# Designing a minibinder for a Thermus thermophilus RNA-dependent ATPase

The target is the heat resistant RNA dependent ATPase of Thermus thermophilus.

Target sequence: GAMAERSLLTGEEGWRTYKATGPALSLPALVALLKGQGLEVGKVAEAEGGFYVDLRPEARPEVAGLRLEPARRVEGLLEIPSRTRRPARA

Starting binder: SLKYRRYYVALRMPDKKKLAGQELRIIINVPKDEDVDEITRNVHRAVLRELRREGFKNSIELIKVKVEKIDEGRYLKLTLIFRLVQ

All structures and outcomes here are computed predictions, and none comes from an experiment.

## The first two strands and their surroundings

The first candidate changes tyrosine 8 to lysine in the binder's first strand. Tyr8 lies against target Ala45, Leu77 and Glu79 and makes a backbone hydrogen bond with Glu46. Modelled against the target, the variant shows a large loss in affinity. Lys8 forms a salt bridge with target Glu79 but gives up Ala45 and the backbone bond. A flexible, charged chain is probably a poor substitute for a broad ring on this partly nonpolar surface.

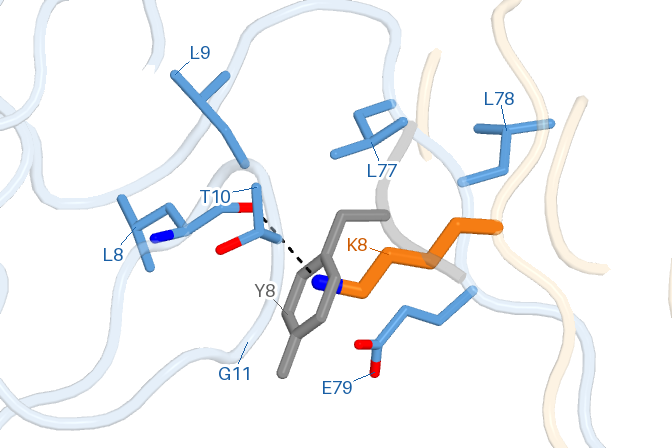
Tyrosine 8 to lysine is shown near target Leu77 and Glu79, with the old side chain gray, the new one orange and target residues blue. Only one of the repeated predictions is pictured each time, with dashes for its possible hydrogen bonds; a bond that most other predictions lack is treated as absent in the text.

Next come isoleucine 27 to arginine, in the second strand, and isoleucine 39 to serine, in the helix. Ile27 only grazes target Glu46, and Ile39 brushes target Ile80, Pro81 and Ser82. Predicted binding is far weaker than for the baseline, the best design so far. No reliable bound arrangement emerges. The isoleucines may support the binder's own fold, though their effects cannot be separated.

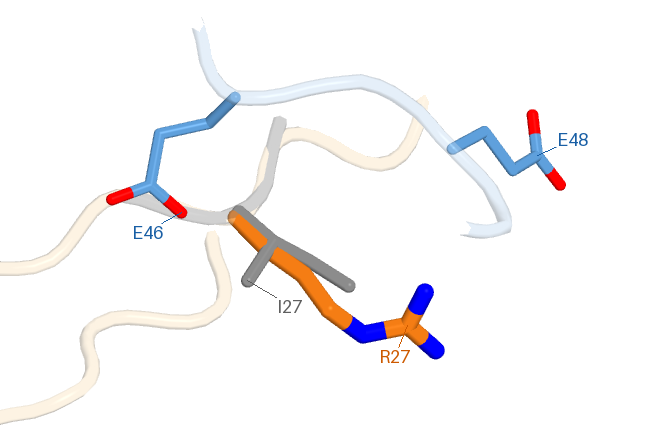
An overlay shows isoleucine 27 to arginine near target Glu46 and Glu48.

Lysine 3 to tyrosine alters a loop residue at the binder's N-terminus that has no lasting contact with the target. Predicted affinity improves, and this candidate becomes the baseline. Tyr3 sits lightly against target Ser82 and Arg83. So little contact hardly explains the gain, but removing a positive charge near the target's arginine-rich tail may help.

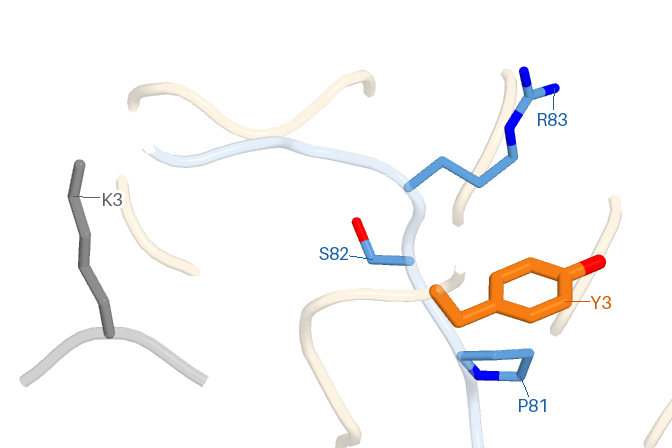
An overlay shows lysine 3 to tyrosine beside target Pro81, Ser82 and Arg83.

The following candidate pairs leucine 11 to isoleucine with asparagine 29 to methionine. Leu11, just past the first strand, makes a backbone hydrogen bond with target Gly76 and leans on Leu78. Asn29, in the second strand, rests on target Leu27 and hydrogen-bonds to its backbone. Introducing the pair is expected to lower binding sharply. Ile11 keeps its predecessor's contacts, whereas Met29 lets go of the target, and binder Tyr8 loses target Lys43 and Ala45. The methionine seems the likelier culprit.

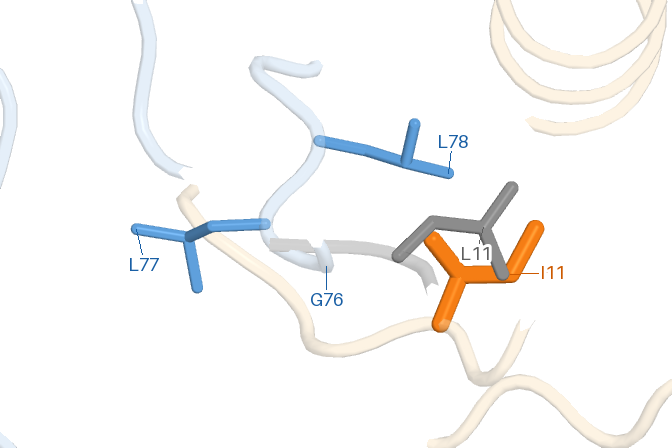
Leucine 11 to isoleucine is shown with target Gly76, Leu77 and Leu78.

Alanine 10 to isoleucine comes with aspartate 35 to glutamate. Ala10, in the first strand, has a backbone bond to target Glu46 and nestles against Ala47 and Tyr52, while the loop residue Asp35 makes no stable contact. The computed result is a loss in affinity. Ile10 additionally reaches target Leu77 and Glu35 stays clear, but binder Val9 shifts from target Glu46 toward Leu78 and Ile80. The extra bulk may be nudging the strand out of place.

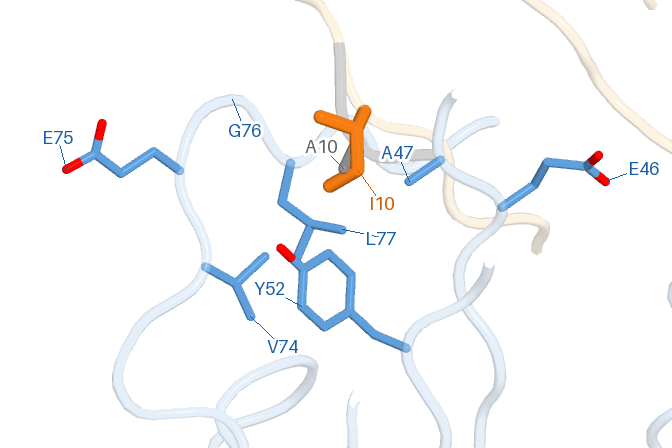
Alanine 10 to isoleucine is shown among target Glu46, Ala47, Tyr52 and Leu77.

## The helix and the neighboring strand

Asparagine 42 to leucine replaces a helix residue that lies on target Pro81 and hydrogen-bonds to its backbone. Modelled binding is weaker than for the baseline. Leu42 contacts target Ile80 and Ser82 instead, and binder Glu38 loses its bond to the backbone of target Arg83. A leucine side chain cannot hydrogen-bond, which suggests that this spot needs a polar anchor more than added nonpolar surface.

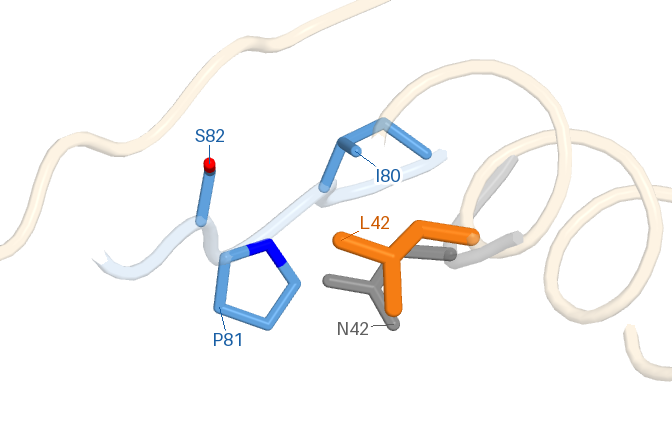
Asparagine 42 to leucine is shown beside target Ile80, Pro81 and Ser82.

Valine 9 to aspartate falls in the middle of the first strand, where Val9 touches target Glu46 and pairs its backbone with Leu78. Predicted affinity is greatly diminished, and the binder finds no dependable placement. Aspartate is a poor strand former and would put a negative charge beside target Glu46, and either could disrupt the pairing.

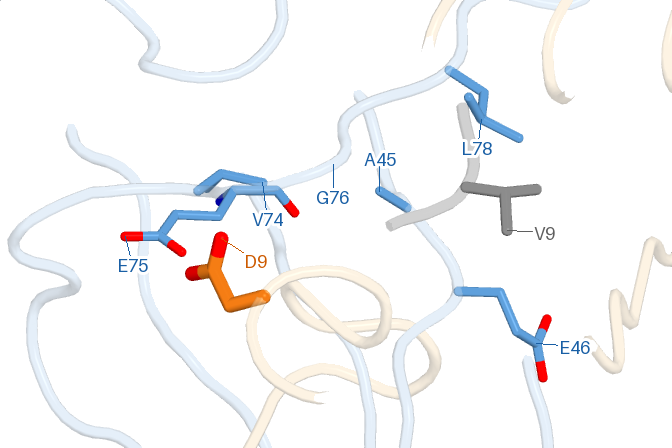
An overlay shows valine 9 to aspartate near target Glu46 and Leu78.

In the helix, valine 47 to tyrosine enlarges a residue that just reaches target Leu78. The replacement is expected to weaken binding substantially. Tyr47 does settle against Leu78, and binder Arg25 gains a salt bridge with target Glu48, but binder Asn29 loses target Leu27 and binder Glu50 loses target Gly76. The ring probably fits only by displacing other parts of the interface.

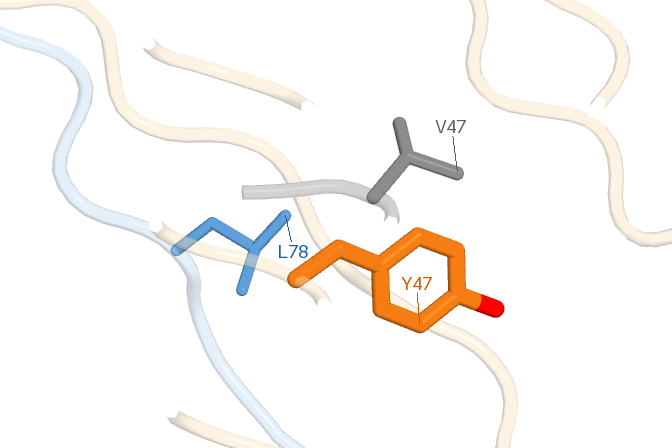
Valine 47 to tyrosine is shown against target Leu78.

Two conservative replacements follow, arginine 12 to lysine and leucine 78 to isoleucine. The binder's loop residue Arg12 forms a salt bridge with target Glu48, and its own Leu78, in the fourth strand, has no persistent target contact. The prediction is essentially no change in affinity, so the baseline stays. Lys12 keeps the salt bridge and binder Ile78 remains uninvolved. Either positive side chain apparently serves at position 12.

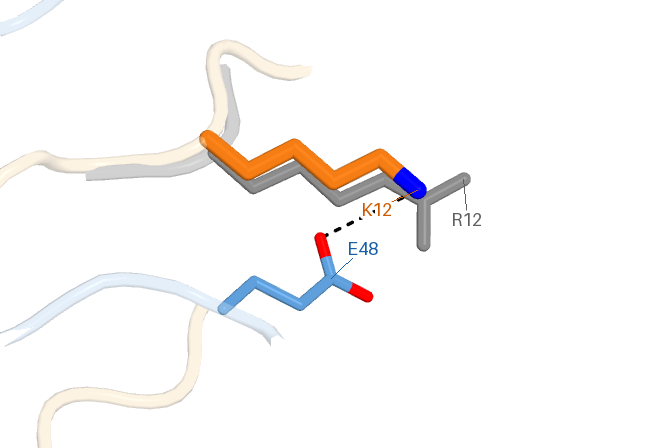
Arginine 12 to lysine is shown with target Glu48.

Back in the helix, glutamate 38 to threonine accompanies asparagine 42 to tyrosine. Glu38 and Asn42 touch target Arg83 and Pro81, respectively, each hydrogen-bonding to its partner's backbone. Computed binding falls below the baseline. Thr38 no longer holds the target, and Tyr42 lies on target Pro81 and Ser82 without the hydrogen bond. As with leucine at 42, both bonds disappear, which plausibly accounts for the decline.

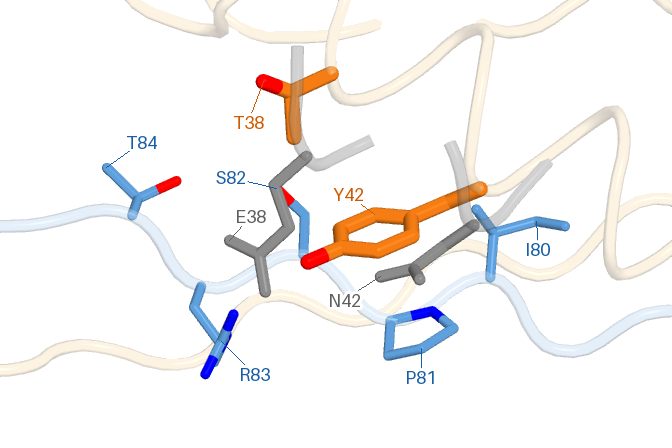
Asparagine 42 to tyrosine and glutamate 38 to threonine are shown near target Pro81, Ser82 and Arg83.

## The N-terminal loop and the helix face

Tyrosine 3 to leucine revisits the loop residue that skims target Ser82 and Arg83. Predicted affinity is about retained, and Tyr3 stays in the baseline. Leu3 makes a backbone hydrogen bond with target Thr84 and touches Arg86. Since two uncharged residues do similarly well with different contacts, the earlier gain may owe more to removing lysine than to adding a ring.

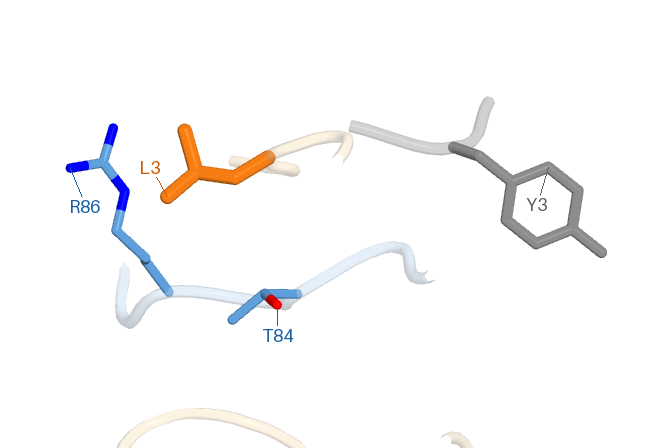
An overlay shows tyrosine 3 to leucine near target Thr84 and Arg86.

Alanine 46 to tyrosine changes a helix residue whose methyl group sits against target Leu78. Introducing it is predicted to lower binding severely, and the model cannot place the binder with confidence. The helix probably approaches the target too closely here to admit a ring, much as at position 47.

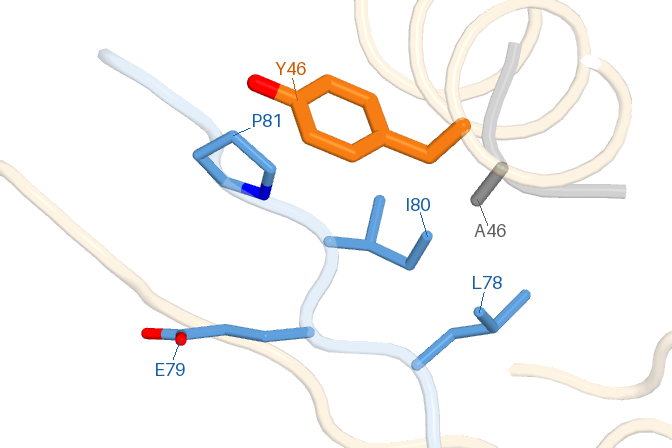
Alanine 46 to tyrosine is shown near target Leu78, Glu79, Ile80 and Pro81.

## The paired strand and its flanking loops

Arginine 6 to tyrosine is combined with tyrosine 8 to phenylalanine, both in the first strand. Arg6 forms a salt bridge with target Glu79, and in this baseline Tyr8 covers target Thr10, Lys43, Ala45, Leu77 and Glu79. Modelled against the target, the variant loses affinity. Tyr6 touches target Glu79 and Pro81 but offers no salt bridge, while Phe8 keeps its backbone bond and all the packing except Thr10. The lost charge pair is a reasonable suspect, though the missing hydroxyl could also matter.

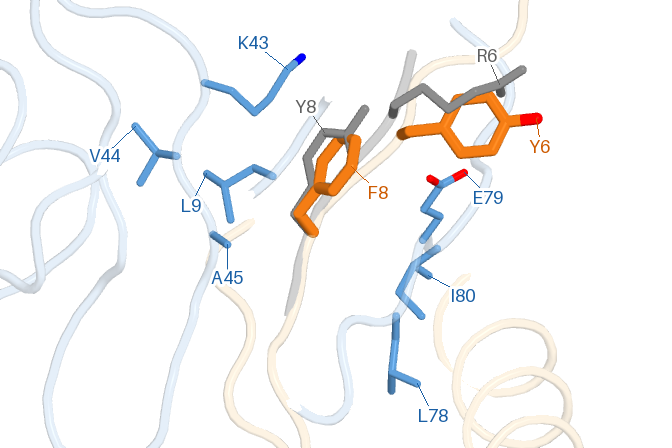
Tyrosine 8 to phenylalanine and arginine 6 to tyrosine are shown near target Lys43, Ala45 and Glu79.

Another candidate takes tyrosine 7 to methionine and isoleucine 26 to tyrosine. Tyr7 pairs its backbone with target Ile80, and Ile26, in the second strand, makes only glancing contact with target Leu78. Predicted binding is much weaker than for the baseline. Met7 keeps the pairing and adds packing on target Ile80 and Ser82, and Tyr26 remains marginal. However, binder Asn29, Glu34 and Glu38 lose hydrogen bonds to target Leu27, Thr84 and Arg83, respectively. Altered packing within the binder may have shifted them.

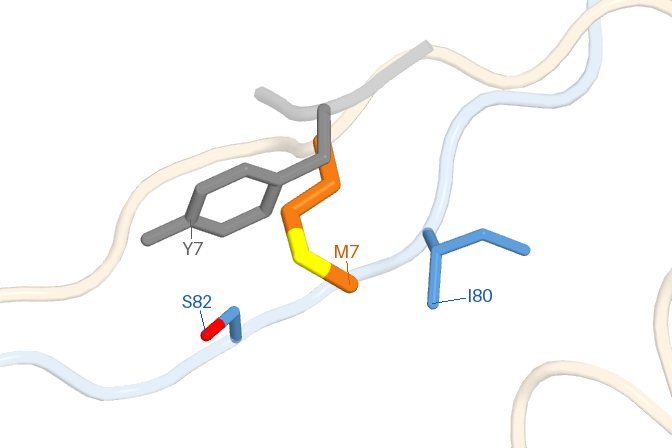
Tyrosine 7 to methionine is shown beside target Ile80 and Ser82.

Glutamate 34 to aspartate and glutamate 50 to glutamine act at opposite ends of the interface. Glu34, in the loop before the helix, hydrogen-bonds to target Ser82 and Thr84, while the helix residue Glu50 rests on target Gly76 and Leu78. Computed affinity is diminished. Asp34 is probably too short to keep those hydrogen bonds, and Gln50 retains only Leu78. Either loss could contribute.

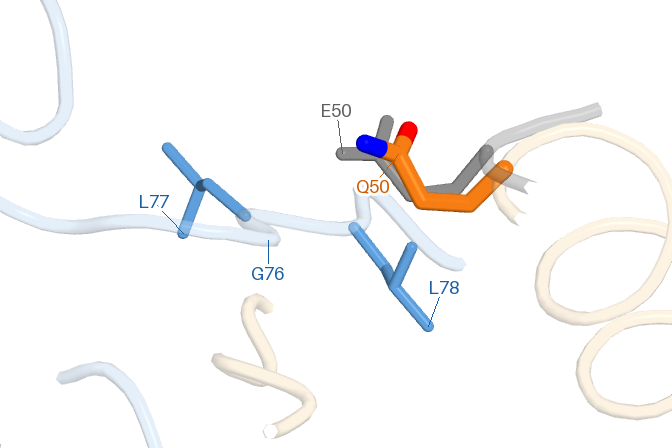
Glutamate 50 to glutamine is shown with target Gly76, Leu77 and Leu78.

Valine 9 to tyrosine is joined by leucine 11 to histidine. The old residues make backbone bonds with target Leu78 and Gly76, respectively, and their side chains contact target Glu46 and Leu78. The pair is expected to reduce binding drastically, and no convincing complex forms. Together with the aspartate result, this suggests that position 9 prefers a compact nonpolar residue, although the histidine may share the blame.

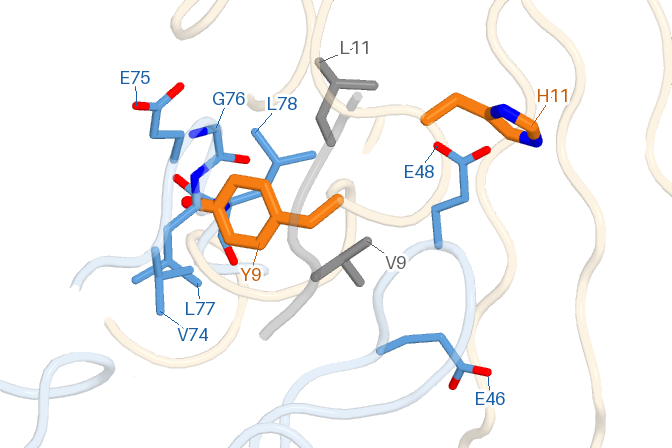
An overlay shows valine 9 to tyrosine and leucine 11 to histidine near target Glu46, Gly76 and Leu78.

Tyrosine 7 to phenylalanine comes with glutamate 50 to aspartate. Tyr7 contributes its backbone bond to target Ile80, and Glu50 its packing on target Gly76 and Leu78. The prediction is a large loss in affinity, with no well-defined binding mode. The contacts do not explain so large an effect from a lost hydroxyl and a shortened chain, though aspartate's lower helix propensity may play a part.

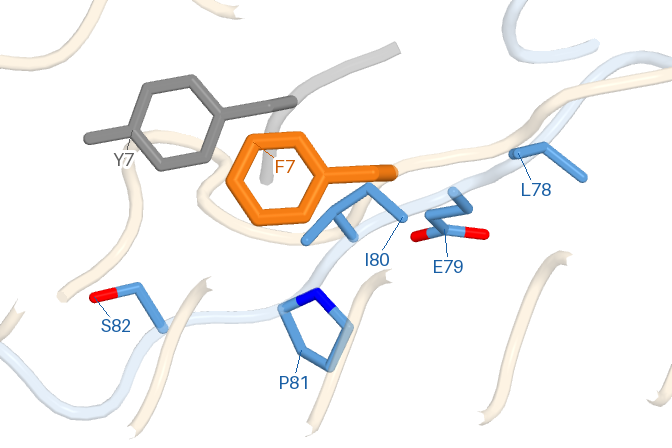
An overlay shows tyrosine 7 to phenylalanine near target Ile80, Pro81 and Ser82.

Leucine 11 to isoleucine returns, now with lysine 32 to serine. Leu11 bonds to the backbone of target Gly76 and touches Leu78, while the loop residue Lys32 has no consistent target contact. Modelled binding is stronger than for the baseline, and both replacements are kept. Ile11 preserves those contacts and adds packing on Gly76, Ser32 stays off the target, and binder Asn29 loses its bond to the backbone of target Leu27. Neither replacement can be credited alone. The result does point to Met29 as the earlier problem, perhaps through lost packing on Leu27, since that hydrogen bond appears dispensable.

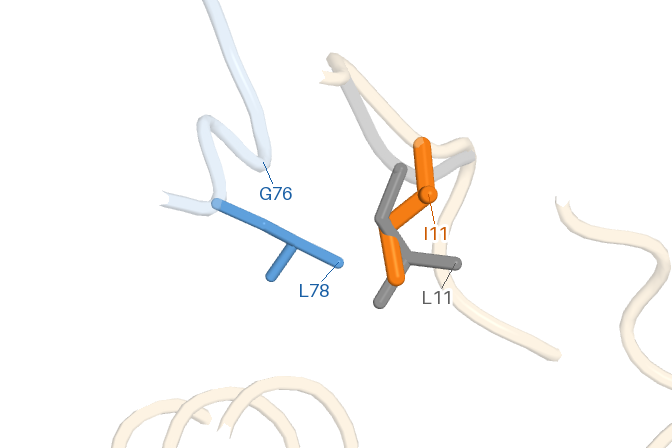
Leucine 11 to isoleucine is shown against target Gly76 and Leu78.

## What the target wants from a binder

The best design carries lysine 3 to tyrosine, leucine 11 to isoleucine and lysine 32 to serine. It is predicted to bind far better than the starting binder, with a confidently modelled interface.

Final binder: SLYYRRYYVAIRMPDKKKLAGQELRIIINVPSDEDVDEITRNVHRAVLRELRREGFKNSIELIKVKVEKIDEGRYLKLTLIFRLVQ

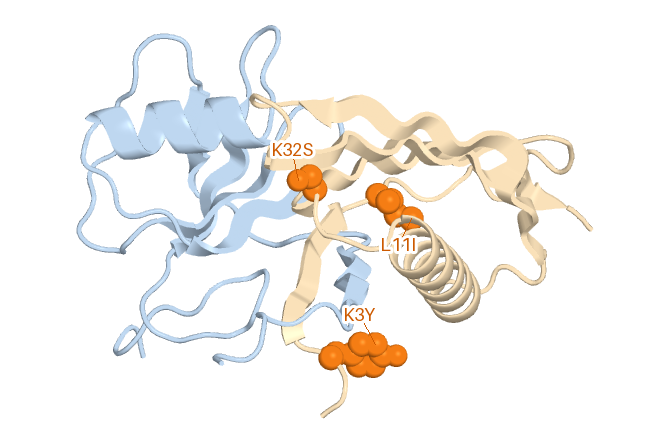
The final complex has the target in pale blue, the binder in pale orange and the side chains that differ from the start as orange spheres.

The predictions favor an interface built on backbone pairing, with binder residues 4 to 11 running along target Gly76 to Ser82 and also bonding to Glu46. On that stretch they favor a positive residue at 6 for target Glu79, tyrosine at 7, an aromatic ring at 8, compact valine and alanine at 9 and 10, and a branched nonpolar chain at 11. Arginine or lysine at 12 suits target Glu48, and position 3 does better with an uncharged residue than with lysine.

Around the strand, the predictions favor keeping binder Asn29 against target Leu27, and the polar side chains of Glu34, Glu38 and Asn42 within hydrogen-bonding reach of target Pro81 to Thr84. Binder Val43 covers target Ile80, and Glu50 covers target Gly76 and Leu78. Several of these preferences rest on paired replacements and remain tentative. The clearest things to avoid are lysine at 8, a negative charge at 9, large rings at 46 or 47, and trading the hydrogen bond at 42 for nonpolar contact.